The target is a predicted transcriptional regulator from Actinomycetota, with this sequence: MFGLGELEGAVMHVLWHAEKPAKVRDVLPLLGPRRKLAYTTVMTVLDNLHRKGWVSREREGRAYYYRPAFSREEAAARALREALDASGNPQGALMHFFDSASEQEADLLRTALTRKTDRP

Its site spans a helical surface and neighboring strands joined by a loop. The starting design is an 87-residue minibinder: GRRARRRARRALARALRDRDEDAVYDAQAKLDALPVDEKRTIARSLRRSARRDLRNLDGLSPAEKKRLDIKFFFVRMLSQSVRASEQ

The predicted pose of the binder on its target:
């Protein structure tokens, strides 16, 4: 999802719902108790996310605190843009998406386009 | 400098001995701040130590396996940090 591995996505989900920056100890229990994940596994994932620019971190005391670098909505928008760019034919990709879009998706597109033309 | 390296090496030793999460976090921060050549040296030493443990993996106690997991974390973190600095 968003070019992230399954666990990376789960960590981002936790961080997007967190009320404040989180350290590894805060994230670990929210990833699901049945997984029995080692804290070093979560540290590795957070370090990877930081290197990928998905999270920022600040050292407070002796530990890093992590926060999302951008919102879930911004992440989704970036993933859409990357898919369009990778297609080599963004217009064609959009037309195929629109042709197969559900009623709900079509309504969202109409709303988004109305907002953009009303904003200038 | 030499004092920062000594502090980082002590923090790493403490993290491996105690396996306490806060000690691991402290070691991470101190190691991350070291110059590239010192990171490379420490990573090489940890990698060698981890390889010795892997040769006797079935004989390791749970504590020794947890320590090995911590070694793997630092090897990866330091190696990635060195690679990022070379670009």
């Amino acid at each position: 999802m968003f070019g992230l591995g399954e666990l990376e996505g789960a960590v981002m989900h936790v961080l997007w719902h967190a009320e404040k920056p989180a350290k590894v100890r805060d994230v670990l229990p929210l990833l699901g108790p049945r997984r029995k994940l080692a804290y070093t596994t979560v540290m590795t994932v957070l370090d990877n996310l930081h290197r990928k620019g998905w999270v920022s971190r600040e050292r407070e005391g002796r530990a890093y605190y992590y926060r999302p670098a951008f919102s879930r909505e911004e992440a989704a928008a970036r993933a859409l843009r990357e898919a369009l760019d990778a297609s080599g034919n963004p217009q064609g990709a959009l037309m195929h998406f629109f042709d197969s879009a559900s009623e709900q998706e079509a309504d969202l597109l109409r709303t988004a386009l109305t907002r953009k033309t009303d904003r200038p | 400098g030499r004092r920062a390296r000594r502090r980082a090496r002590r923090a790493l030793a403490r993290a491996l001995r105690d396996r306490d999460e806060d000690a691991v976090y402290d070691a991470q921060a101190k190691l991350d701040a070291l110059p590239v050549d010192e990171k490379r040296t420490i990573a090489r030493s940890l990698r060698r130590s981890a390889r010795r443990d892997l040769r006797n993996l079935d004989g390791l106690s749970p504590a020794e396996k947890k320590r090995l997991d911590i070694k793997f974390f630092f090897v990866r973190m330091l190696s990635q940090s060195v690679r990022a600095s070379e670009q």

The target's helices present R25, Y39, T40, M43, T44, D47 and R51, while its strands and loop present R57, R59, R62, A63 and Y64. The binder faces them with helices 2 and 4. All structures and binding effects here come from computation, and none was measured in a laboratory. Each round makes one swap in the working design, the best variant so far.

Does D69N gain or lose affinity for the target? Binder D69, in helix 4, hydrogen-bonds to target T40.

Result: It is predicted to lose affinity, and D69 stays. The variant has no reliable placement on the target. Asparagine is similar in shape but neutral, so the charge may matter.

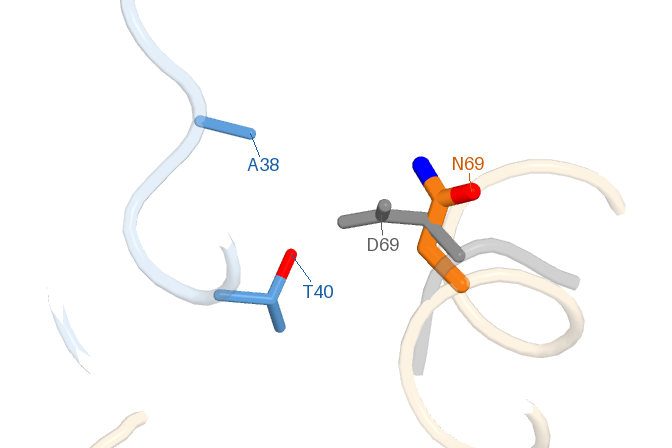
D69N near target A38 and T40, with the old side chain gray, the new one orange and target residues blue. Here and below, any dashes link polar atoms that lie close in one sampled model; a bond that most other predictions lack is treated as absent in the text.

Is D22E a gain or a loss for binding? Binder D22, in helix 2, forms a salt bridge with target R25.

Result: Seemingly a loss, by prediction, with the binding geometry left uncertain. The charge is unchanged, so glutamate's extra length may misplace it.

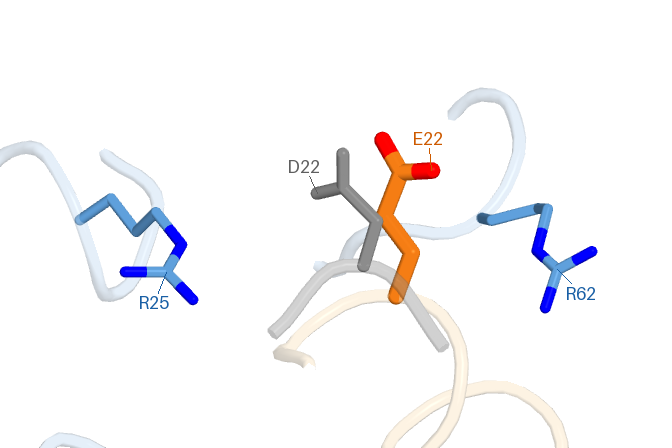
D22E beside target R25 and R62.

With Q28F in the binder, would the complex be more or less stable? Q28, in helix 2, rests against target M43 and Y64.

Result: About equally stable, as modelled, so Q28 stays. The ring keeps those contacts and also reaches target D47, apparently without net benefit.

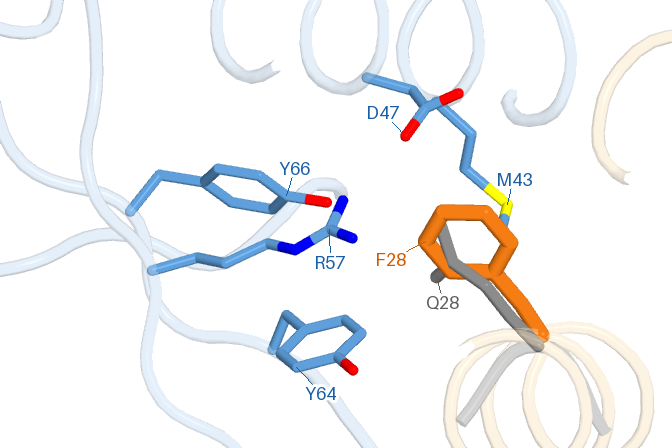
Q28F among target M43, D47, R57, Y64 and Y66.

Does affinity rise or fall with R76P? Binder R76, in helix 4, lies against target T44 and hydrogen-bonds to it.

Result: Predicted affinity falls, and no dependable complex emerges. Proline cannot make that hydrogen bond and probably distorts the helix.

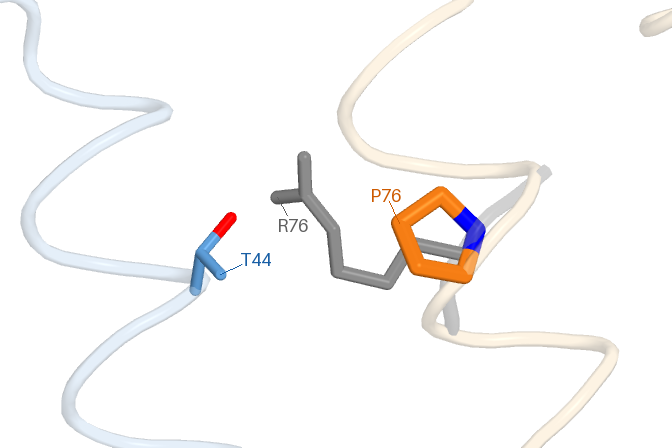
R76P overlaid on the earlier design's pose, with target T44.

Would F73H count as a gain or a loss? Binder F73, in helix 4, nestles against target T40, M43 and T44.

Result: A computed loss for binding, with the new contacts unresolved. Histidine's smaller, more polar ring probably suits the methionine and the threonine methyl groups less well.

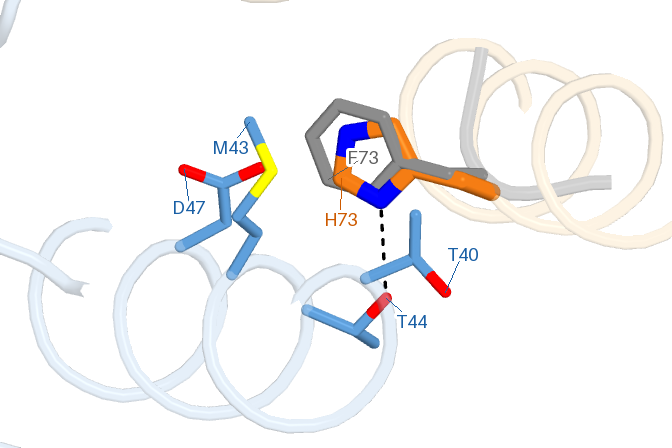
F73H with target T40, M43, T44 and D47.

Would E21M make the complex more or less stable? Binder E21, in helix 2, forms a salt bridge with target R25 and leans on target Y39.

Result: Less stable, in the prediction, and the binder's position is unclear. Methionine cannot replace the charge pairing, which is the likely cost.

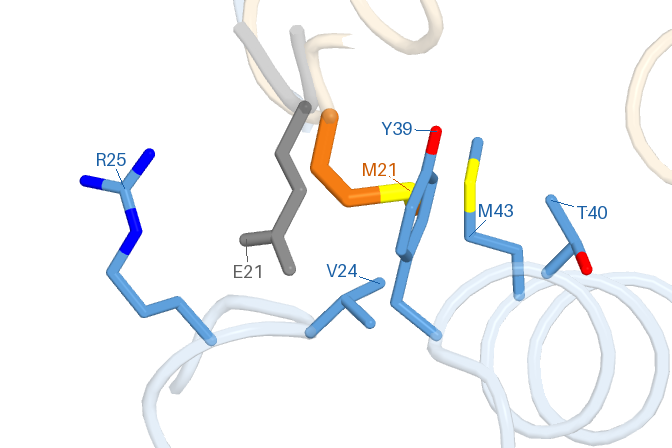
E21M laid onto the earlier pose, with target V24, R25, Y39, T40 and M43.

Does the R19F variant gain or lose affinity? Binder R19 sits in a loop and only grazes target Y39.

Result: It is expected to lose affinity, leaving the starting sequence as the working design. No trustworthy arrangement is found, and so faint an original contact does not explain the loss.

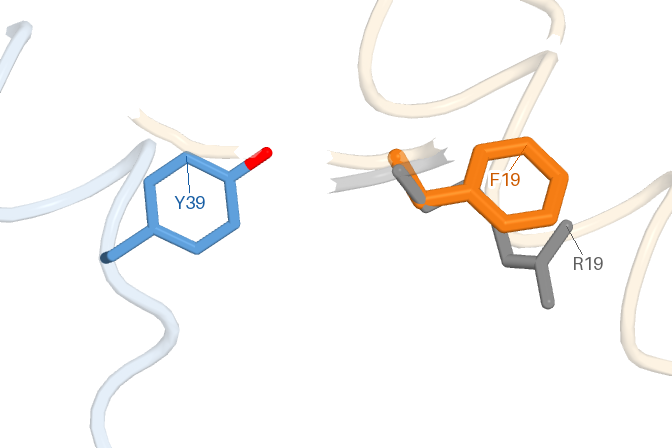
R19F near target Y39.

Is Y25D a gain or a loss for binding? Binder Y25, in helix 2, lies across target V24, M43 and A63.

Result: A predicted gain, and D25 enters the working design. It hydrogen-bonds to target Y39 and sits against Y39 and A63. Elsewhere, binder R76 gains a hydrogen bond to target N48, and binder V24 loses its contact with target Y39. A short hydrogen-bond acceptor may fit here better than a bulky ring.

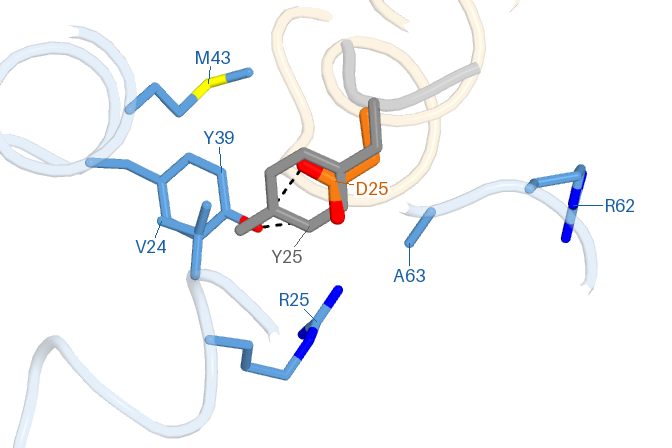
Y25D among target V24, R25, Y39, M43, R62 and A63.

If F73Q went in, would the complex be more or less stable? Binder F73 still covers target T40, M43 and T44.

Result: Far less stable, as computed, with no clear docking position. A flexible polar amide probably cannot replace the ring's broad nonpolar face.

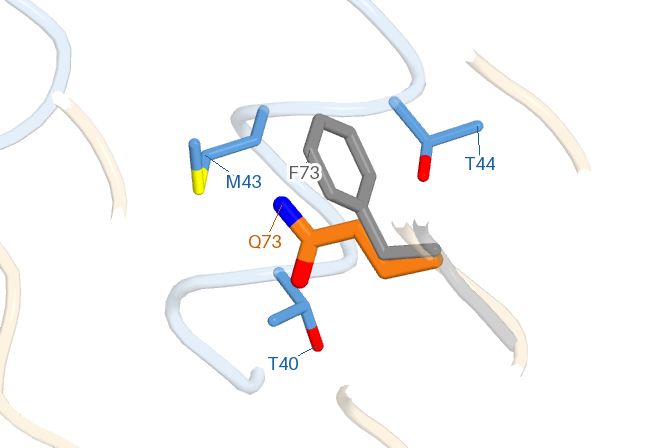
F73Q superimposed on the earlier pose, with target T40, M43 and T44.

Does D69L raise or lower affinity? Binder D69 still holds its hydrogen bond to target T40.

Result: It lowers predicted affinity sharply, and the binder cannot be placed with confidence. Leucine lacks both the charge and the hydrogen-bonding ability, and either could contribute.

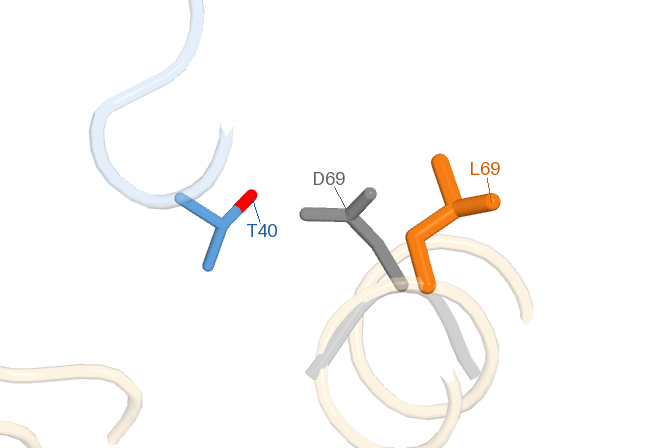
D69L overlaid on the earlier pose, beside target T40.

Would Q28D be a gain or a loss? Binder Q28 contacts target M43 and Y64.

Result: A large loss in modelled binding, with no reliable contacts to inspect. Since phenylalanine is tolerated in an earlier round, aspartate may be too short to pack here, or may be repelled by target D47.

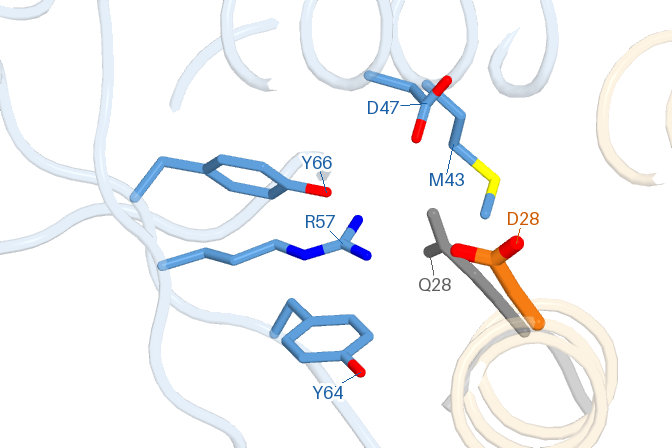
Q28D among target M43, D47, R57, Y64 and Y66.

Would S85A leave the complex more or less stable? Binder S85, at the far end of helix 4, makes no consistent contact with the target.

Result: More stable, by prediction, and A85 is carried forward. Alanine makes no lasting contact either, so the interface does not explain this. Its preference for helices might help the binder's own fold.

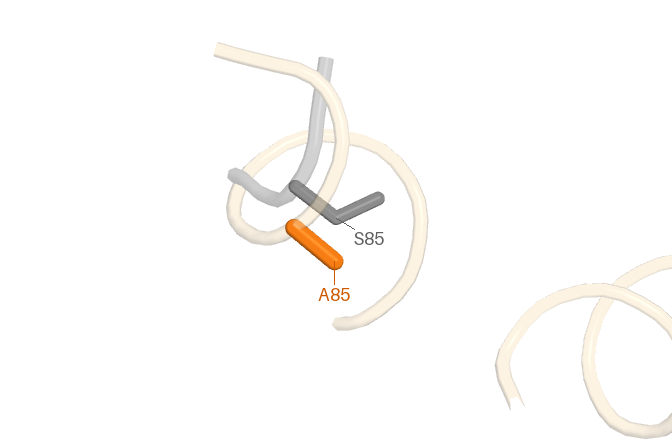
S85A, with no target residue close enough to draw.

Does R76M gain or lose affinity? In the current working design, binder R76 rests on target T44.

Result: It loses a great deal of computed affinity, and its placement is uncertain. Methionine suits helices, so helix distortion alone is unlikely to explain both swaps here. Arginine's charged, hydrogen-bonding tip probably matters.

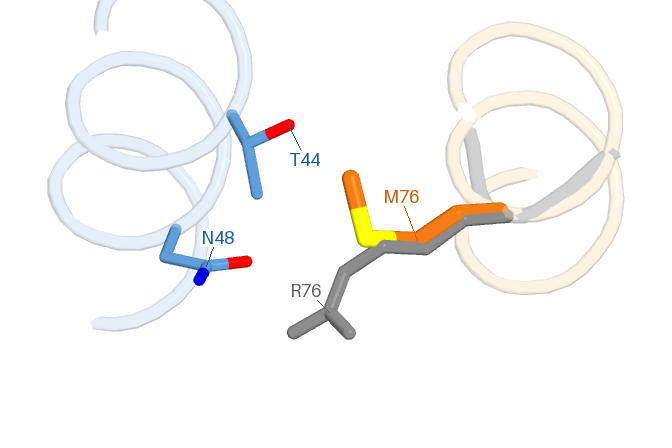
R76M laid onto the earlier pose, with target T44 and N48.

Is A29V a gain or a loss for binding? Binder A29, in helix 2, touches target R59 and Y64.

Result: Seemingly a gain, as modelled, and V29 joins the working design. Valine keeps those contacts and adds target A63, probably filling spare room. The gain comes even though binder D69 loses its hydrogen bond to target T40.

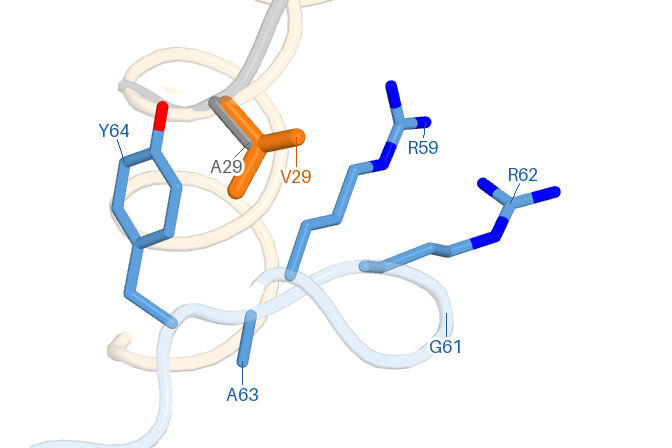
A29V beside target R59, G61, R62, A63 and Y64.

With F73I, would the complex be more or less stable? The binder's F73 ring spans target T40, M43 and T44.

Result: Much less stable, in the prediction. Isoleucine keeps only the contact with target T40, and the binder shifts. Being nonpolar seems insufficient without the ring's reach and shape.

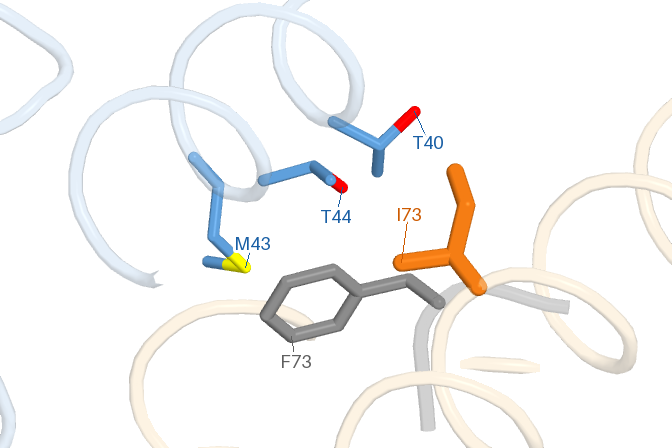
F73I with target T40, M43 and T44.

Does S81Q gain or lose affinity? Binder S81, in helix 4, just brushes target R51.

Result: Neither; predicted affinity is about unchanged, and S81 stays. Glutamine finds no steady partner on the target, suggesting that this position contributes little.

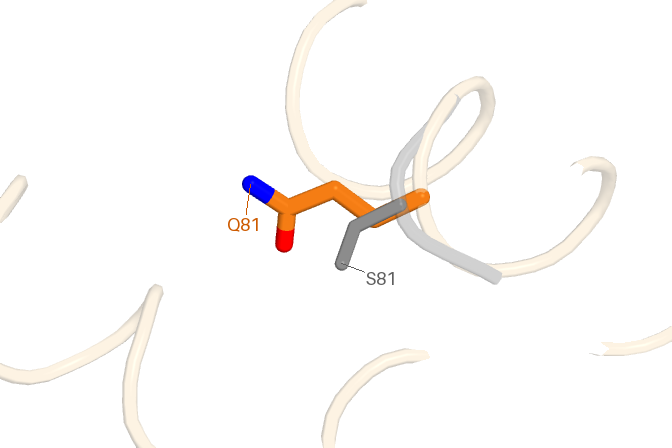
S81Q, with no target residue near enough to show.

Would D69Q be a gain or a loss? Binder D69 now makes only glancing contact with target T40.

Result: A large predicted loss for binding. Glutamine skims target A38 and T40, so the contacts hardly explain it. Every swap tried here removes a negative charge, which may matter for longer-range attraction or for stabilizing the positively charged binder itself.

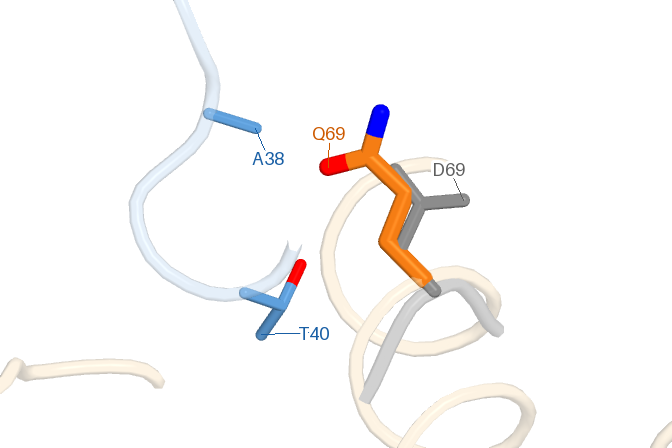
D69Q near target A38 and T40.

If V24W went in, would the complex be more or less stable? Binder V24, in helix 2, sits against target M43.

Result: About equally stable, as computed, so valine stays. Tryptophan reaches target Y39, T40 and M43, but the cost of accommodating its bulk may offset the wider contact.

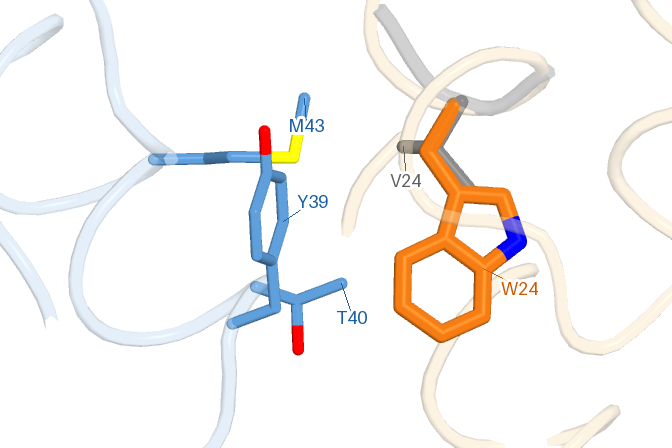
V24W with target Y39, T40 and M43.

Does affinity rise or fall with V29D? Binder V29 is tucked against target R59, A63 and Y64.

Result: Predicted affinity falls steeply, and no convincing complex emerges. Despite the nearby arginine, this spot seems to favor nonpolar packing, and partly burying a charge there is probably costly.

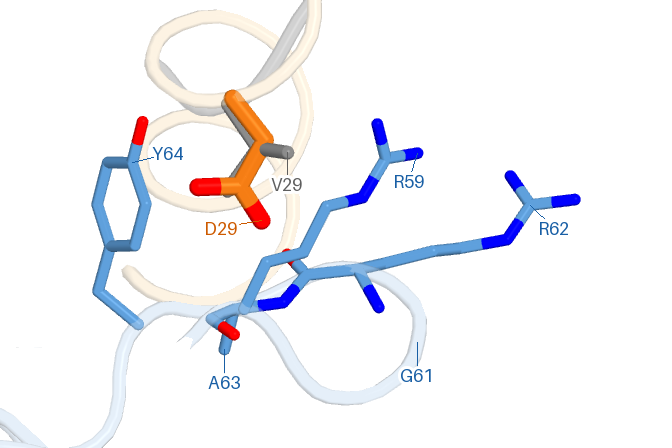
V29D superimposed on the earlier pose, with target R59, G61, R62, A63 and Y64.

The best design overall carries Y25D, A29V and S85A. Its interface is modelled with confidence, and it is predicted to bind far better than the start: GRRARRRARRALARALRDRDEDAVDDAQVKLDALPVDEKRTIARSLRRSARRDLRNLDGLSPAEKKRLDIKFFFVRMLSQSVRAAEQ

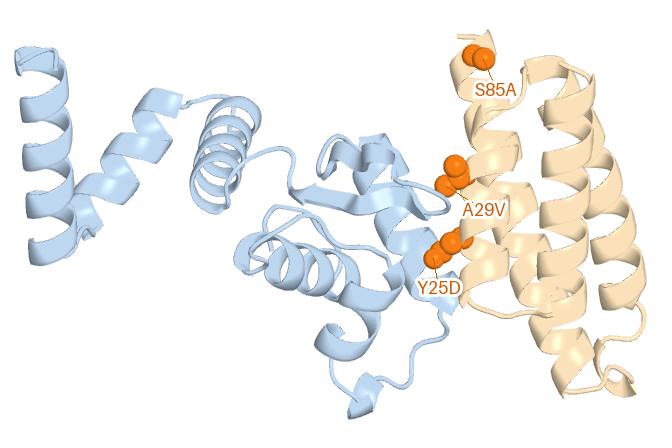
The whole final complex, with the target pale blue, the binder pale orange and side chains that differ from the start as orange spheres.

What does this target want from a binder? The predictions favor an acidic helix 2 facing its arginines. Binder E21 and D22 pair with target R25, and binder D26 and D32, neither varied here, pair with target R62 and R57 respectively. A short acceptor, binder D25, suits target Y39. Among these acids, binder position 29 favors a compact nonpolar valine, and position 28 a neutral side chain long enough to reach target M43 and Y64.

On helix 4, the predictions favor binder F73 over target T40, M43 and T44, binder R76 beside target T44, and aspartate at binder position 69 despite its slight contact. Binder Q80, also unvaried, hydrogen-bonds to target R51, and alanine is preferred to serine at binder position 85, away from the interface.

They argue against aspartate at binder positions 28 and 29, lengthening D22, replacing F73, putting phenylalanine at 19, or removing the charge at 21, 69 or 76. Larger aromatic side chains at binder positions 24 and 28 touch more of the target but bring no predicted gain.